# Reshaping a minibinder against a nucleotidyltransferase domain

The surface this binder covered was a patchwork of helix, strand and loop, with aromatic and aliphatic side chains interspersed among charged ones. It belonged to a nucleotidyltransferase domain-containing protein from a Saprospiraceae bacterium.

Target sequence: MLTRKALTNLLTGVFNELVDMGLRPDRMILFGSYAKGNIHAYSDVDLAIWNKKFIGEGLIDFELVQPVLRKFRAVNSIDFKMYPTGATAENFDPFIEEIERDGMLWVPEVNALQKVHSVSKSHFST

Starting binder, 76 residues: DLNDKIRDVRLERIGPRTFLLTLRLDDPDGRPFAAFVRVNGGRAQSLFRPDPDEFRLEFRTPDGQVRSYEIDLVPI

In silico complex, binder last:
Amino acid sequence: MLTRKALTNLLTGVFNELVDMGLRPDRMILFGSYAKGNIHAYSDVDLAIWNKKFIGEGLIDFELVQPVLRKFRAVNSIDFKMYPTGATAENFDPFIEEIERDGMLWVPEVNALQKVHSVSKSHFST
Amino acid sequence: DLNDKIRDVRLERIGPRTFLLTLRLDDPDGRPFAAFVRVNGGRAQSLFRPDPDEFRLEFRTPDGQVRSYEIDLVPI
Repeated sequence: MLTRKALTNLLTGVFNELVDMGLRPDRMILFGSYAKGNIHAYSDVDLAIWNKKFIGEGLIDFELVQPVLRKFRAVNSIDFKMYPTGATAENFDPFIEEIERDGMLWVPEVNALQKVHSVSKSHFST
Repeated sequence: DLNDKIRDVRLERIGPRTFLLTLRLDDPDGRPFAAFVRVNGGRAQSLFRPDPDEFRLEFRTPDGQVRSYEIDLVPI
């Protein structure tokens, strides 16, 4: 089970590794146990990530992120939900609605989490 | 084959078009693999691992039917 500081350090490292691999997320949302506060000793860090290189076939997309999983496994197990850029609850995976409702957005400019209140700003920019 | 680690598979209808798939495992370490499912021949979807011995996914189908599901365990 990670402290808040250790979680922030992990998310910073994960995001930076994704950037270094050319997989900079358009969005990264923490969801699941850590976002809800229902943390157990073996809780995974659940991350939803959007990127234009994800094609929406989970087994293929998984191969792209395996190096991140291996690099950080000594810190904590990470589960990725990998979404093509532009994927929404309506057009791709209904679970995205839950992720956006209950999740915490990673803000890389300040290396911090914040509530996902305003998905509509992303709507207007497309 | 990592599929030998699966000891139980349960699929439950929990709503008109909503289902819960649960896999139970013999591996208490919870390492070193991920799990995916294809429902009705669809795209592979990753399962969540809330406990070392369990993978789980809540999903919906457009018509409220599950005609097939195929599970893959993949090493990390």

All structures and changes in binding described here came from computation, not experiment. In each round, a script made replacements in the baseline, the best binder so far.

## 1. Positions 31, 43 and 45

The replacements were R to M at position 31, R to K at 43 and Q to I at 45. Only R43 had steady contacts, lying against target G56 and F92 and forming a salt bridge with D93.

Predicted affinity fell steeply, and the binder could not be placed reliably. Lysine keeps the charge but lacks arginine's flat guanidinium group, which may have mattered beside an aromatic ring.

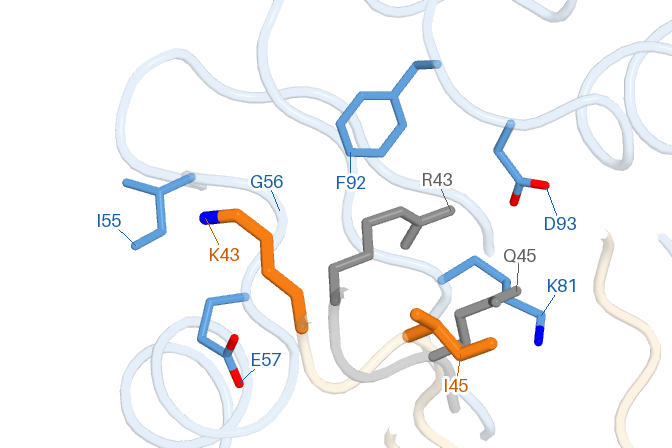
R to K at 43 and Q to I at 45 near target G56, F92 and D93, with old side chains gray, new ones orange and target residues blue. Dashes in these pictures mark polar contacts in a single prediction; the text counts only contacts that most of the models share.

## 2. Positions 38 and 43

This round changed R to H at position 38 and R to Y at 43. These arginines had paired with target E57 and D93, respectively.

The design came out far behind in the prediction, with no trustworthy binding geometry. Removing two positive charges that faced acidic residues was a plausible cause.

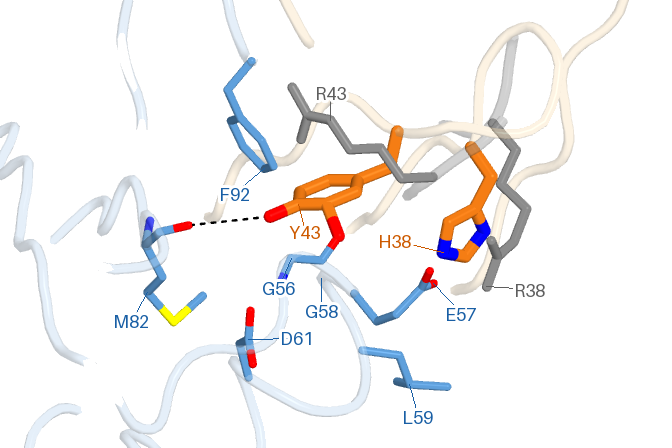
R to H at 38 and R to Y at 43, with target G56, E57 and F92.

## 3. Positions 44, 48 and 72

Next came A to L at position 44, F to I at 48 and D to I at 72. A44 hydrogen-bonded through its backbone to target E57 and G58, F48 rested on target F31, K81 and F95, and D72 grazed target L59.

The modelled interaction got much weaker, and the binder's placement became uncertain. Leucine may have crowded the close backbone pairing, or isoleucine at 48 may have fitted the aromatic patch poorly.

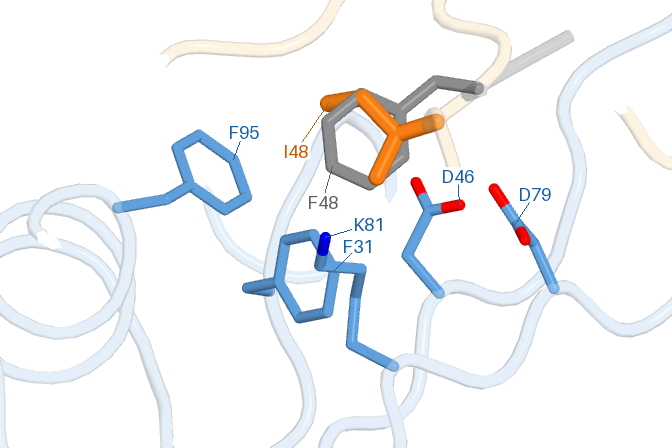
F to I at 48, with target F31, K81 and F95.

## 4. Positions 30, 48 and 61

The script changed G to A at position 30, F to H at 48 and T to S at 61. Only F48, on its aromatic patch, had steady contacts.

Predicted affinity held roughly level, so the baseline stayed. H48 kept target F31 and F95 while losing K81, suggesting that a smaller, more polar ring could serve.

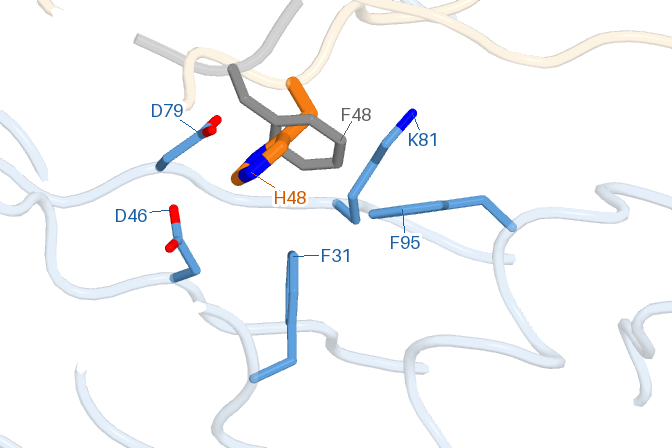
F to H at 48, with target F31, K81 and F95.

## 5. Positions 48 and 72

F to H at position 48 was paired with D to I at 72. The phenylalanine had touched target F31, K81 and F95, while the aspartate only brushed L59.

The pair came out ahead in the prediction and became the baseline. H48 again met both target rings, I72 packed against target L59, and binder S46 gained a hydrogen bond to target K81. Given round 4, the likelier contributor was isoleucine, a better neighbour for leucine than a carboxylate.

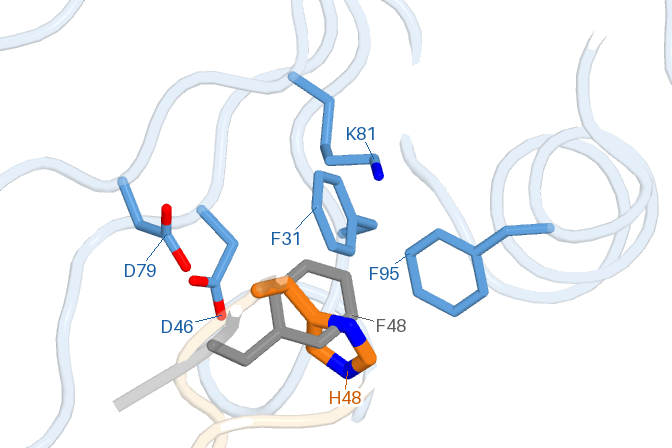
F to H at 48, beside target F31, K81 and F95.

## 6. Positions 44, 49 and 58

The replacements were A to G at position 44, R to Q at 49 and E to D at 58. A44 touched target L59 alongside its backbone bonds, R49's backbone bonded to target D79, and E58 skimmed target D93 and P94.

Predicted affinity fell. G44 kept the backbone bonds but lost L59, Q49 only grazed target D44 and D79, and D58 had no steady partner. These small losses may have added up.

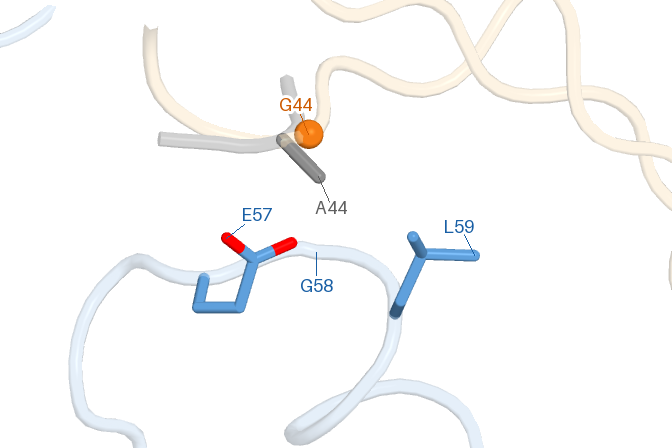
A to G at 44, with target E57, G58 and L59.

## 7. Positions 43, 57 and 59

This round tried R to Y at position 43, L to W at 57 and F to K at 59. R43 now lay against target F92 and hydrogen-bonded to its backbone. L57 lightly touched target K81 and D93, and F59 brushed P94.

The modelled interaction got weaker. Y43 settled against target G56 and E57, while W57 and K59 made no lasting contact. Losing the hold on F92 probably contributed.

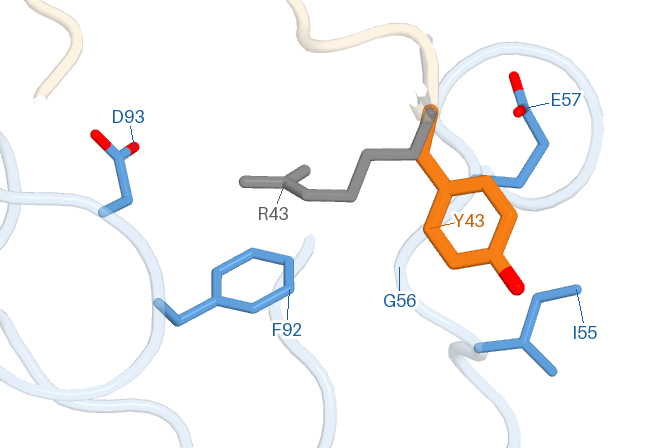
R to Y at 43, with target G56, E57 and F92.

## 8. Positions 55, 62 and 73

The changes were F to N at position 55, P to M at 62 and L to I at 73. None of the old residues steadily touched the target.

Predicted affinity rose, and all three were carried forward. M62 lay along the target from E90 to P94, and binder R17 also reached P94, although binder R49 lost its bond to target D79. N55 and I73 made no steady contact, so methionine's long, flexible side chain was the likeliest source of the gain.

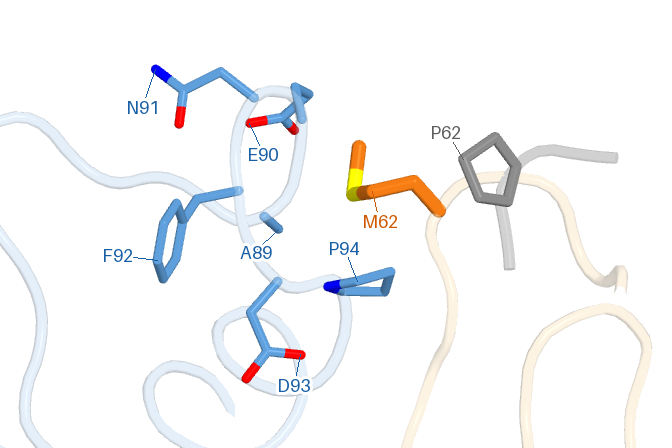
P to M at 62 beside target residues A89 to P94, with the old binder laid onto the new pose.

## 9. Positions 30 and 61

G to A at position 30 came with T to S at 61. G30 had no steady partner, and T61 just reached target P94.

The prediction hardly moved, and neither was kept. Contacts at both positions were unchanged, as expected for conservative replacements outside the main interface.

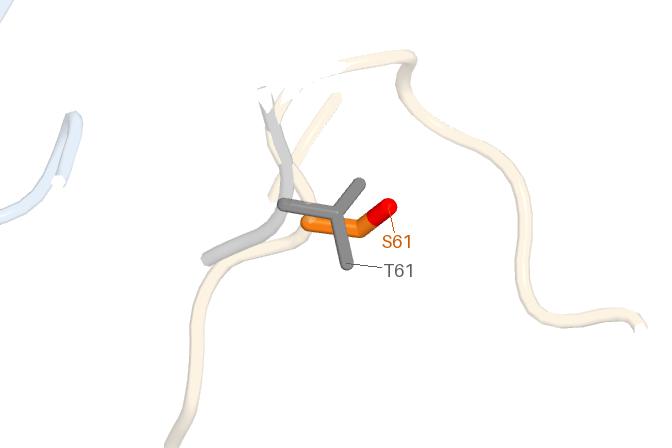
T to S at 61, with no target residue close enough to draw.

## 10. Positions 38 and 47

The script changed R to K at position 38 and L to K at 47. R38 had its salt bridge with target E57, while L47 grazed target D79.

This design came out far behind in the prediction. K47 formed salt bridges with target D46 and D79, but K38 scarcely reached E57, and binder H48 left both target rings. The new charge pairs apparently could not offset those losses.

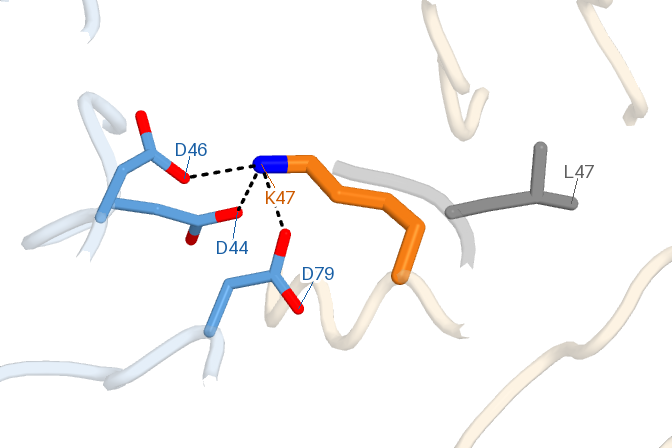
L to K at 47 near target D44, D46 and D79, with the old binder laid onto the new pose.

## 11. Positions 46, 48 and 60

The replacements were S to Q at position 46, H to R at 48 and R to W at 60. S46 bonded to target K81 through backbone and side chain, and H48 lay on target F31 and F95. R60 touched target P94 and F95 and paired with E98.

Predicted affinity dropped. Q46's side chain bonded to target D79 instead, R48 added a salt bridge to target D46, and W60 kept the packing without the charge pair. Giving up the side-chain bonds to K81 and E98 may have outweighed the additions.

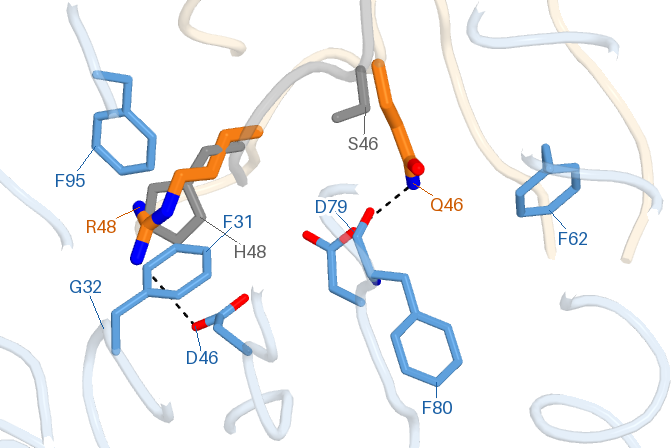
H to R at 48 and S to Q at 46, with target F31, D46, D79 and F95.

## 12. Positions 33 and 50

Here the changes were F to Y at position 33 and P to G at 50. F33 had no steady contact, and P50 brushed target S33.

The modelled interaction got stronger, making this the baseline. Neither new residue steadily touched the target, but binder D51 gained hydrogen bonds to target S33, H40 and S43. Glycine may have freed the loop to bring its neighbour into this polar site.

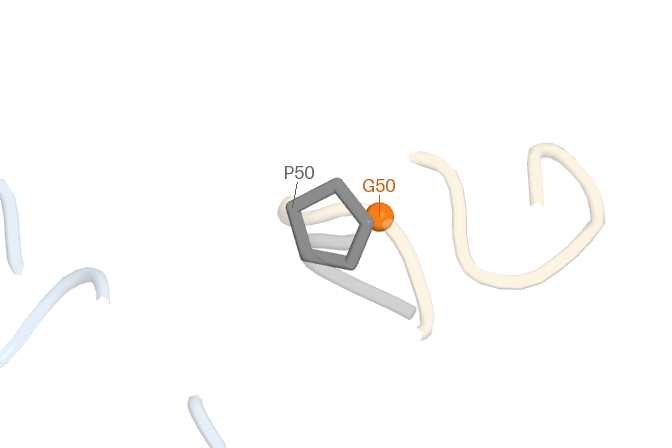
P to G at 50, with no target residue close enough to draw.

## 13. Positions 52 and 75

This round made P to N at position 52 and P to N at 75. P52 rested on target H40, and P75's backbone bonded to target Q66.

Predicted affinity fell sharply. N52 lost H40, N75 only skimmed Q66, and binder D51 lost its bonds to target H40 and S43. The rigid prolines may have been holding these segments in place.

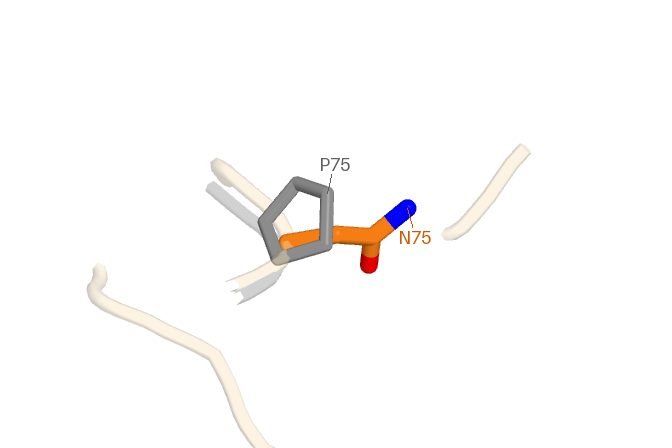
P to N at 75, with no target residue close enough to draw.

## 14. Positions 17, 38 and 52

The replacements were R to E at position 17, R to Q at 38 and P to N at 52. The old residues had met target P94, E57 and H40, respectively.

The result was a much weaker modelled interaction. All three contacts vanished and the binder shifted, breaking the backbone bond from its S46 to target K81. Releasing several anchors together probably let it slide.

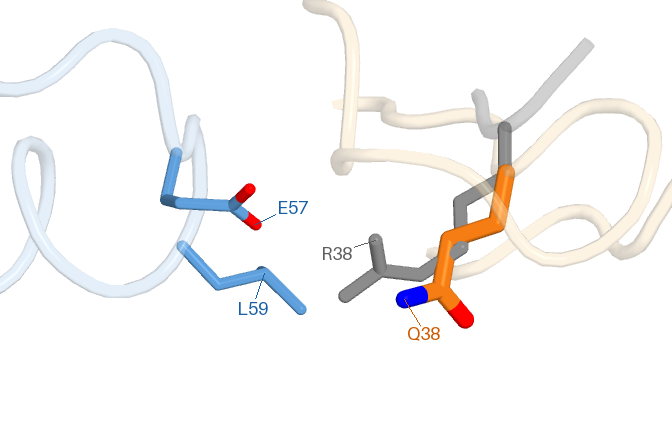
R to Q at 38, with target E57 and L59.

## 15. Positions 46 and 51

S to W at position 46 accompanied D to F at 51. S46 had bonded to target K81, and D51 to target S33, H40 and S43.

In the prediction, the pair came out behind. W46 reached target F62, L69, D79, F80 and M82 and kept its backbone bond, while F51 touched only target H40. The extra packing seemingly did not repay the lost side-chain hydrogen bonds.

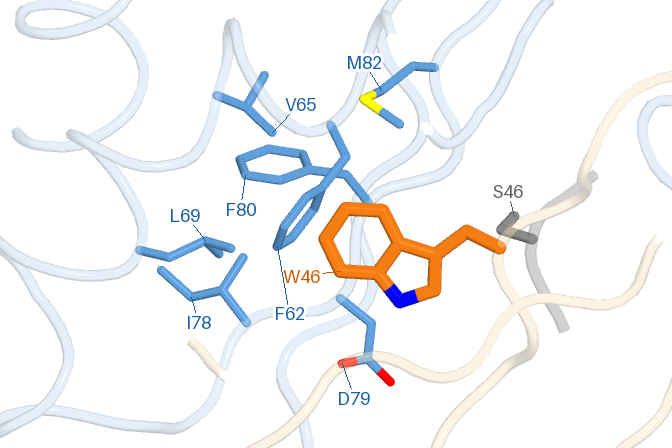
S to W at 46, with target F62, L69, D79, F80 and M82.

## 16. Positions 44 and 61

The script changed A to N at position 44 and T to I at 61. A44 bonded to target E57 and G58 and touched L59, while T61 grazed target P94.

Predicted affinity fell a long way. N44 kept those contacts and added a hydrogen bond to E57, but binder R38 lost its salt bridge to that residue, and I61 had no steady partner. Asparagine may have competed with the arginine for the glutamate.

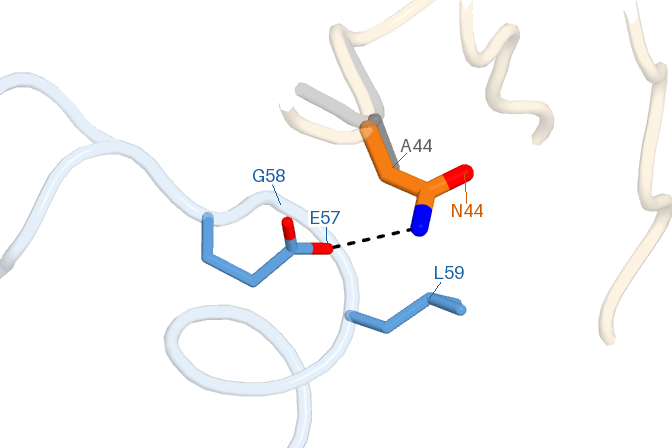
A to N at 44, with target E57, G58 and L59.

## What this target wants from a binder

The best design was the round 12 baseline, which combined the replacements from rounds 5, 8 and 12. It came out far ahead of the start in the prediction, with a confidently modelled interface.

Final binder: DLNDKIRDVRLERIGPRTFLLTLRLDDPDGRPYAAFVRVNGGRAQSLHRGDPDENRLEFRTMDGQVRSYEIIIVPI

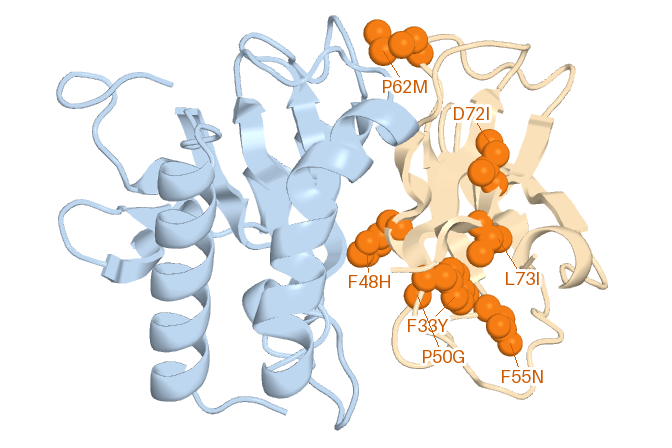
The final complex, with the target pale blue, the binder pale orange and side chains that differ from the start as orange spheres.

The predictions favored nonpolar cover for target L59, F62 and L69, supplied by binder A34, F36, I72, V74 and I76. They also favored a ring at binder position 48 against target F31 and F95, and methionine at 62 along target E90 to P94.

For polar contacts, they favored arginines at binder positions 38, 43 and 60, facing target E57, F92 and E98, respectively. Alanine at 44 and serine at 46 suited the backbone bonds to target G58 and K81. Aspartate at 51, between glycine and proline, suited target S33, H40 and S43.

Designs fared worse in the predictions when they replaced those arginines, A44 or the prolines at 52 and 75, or traded existing hydrogen bonds for bulk. Because replacements always came in groups, each preference for a single residue remains an inference.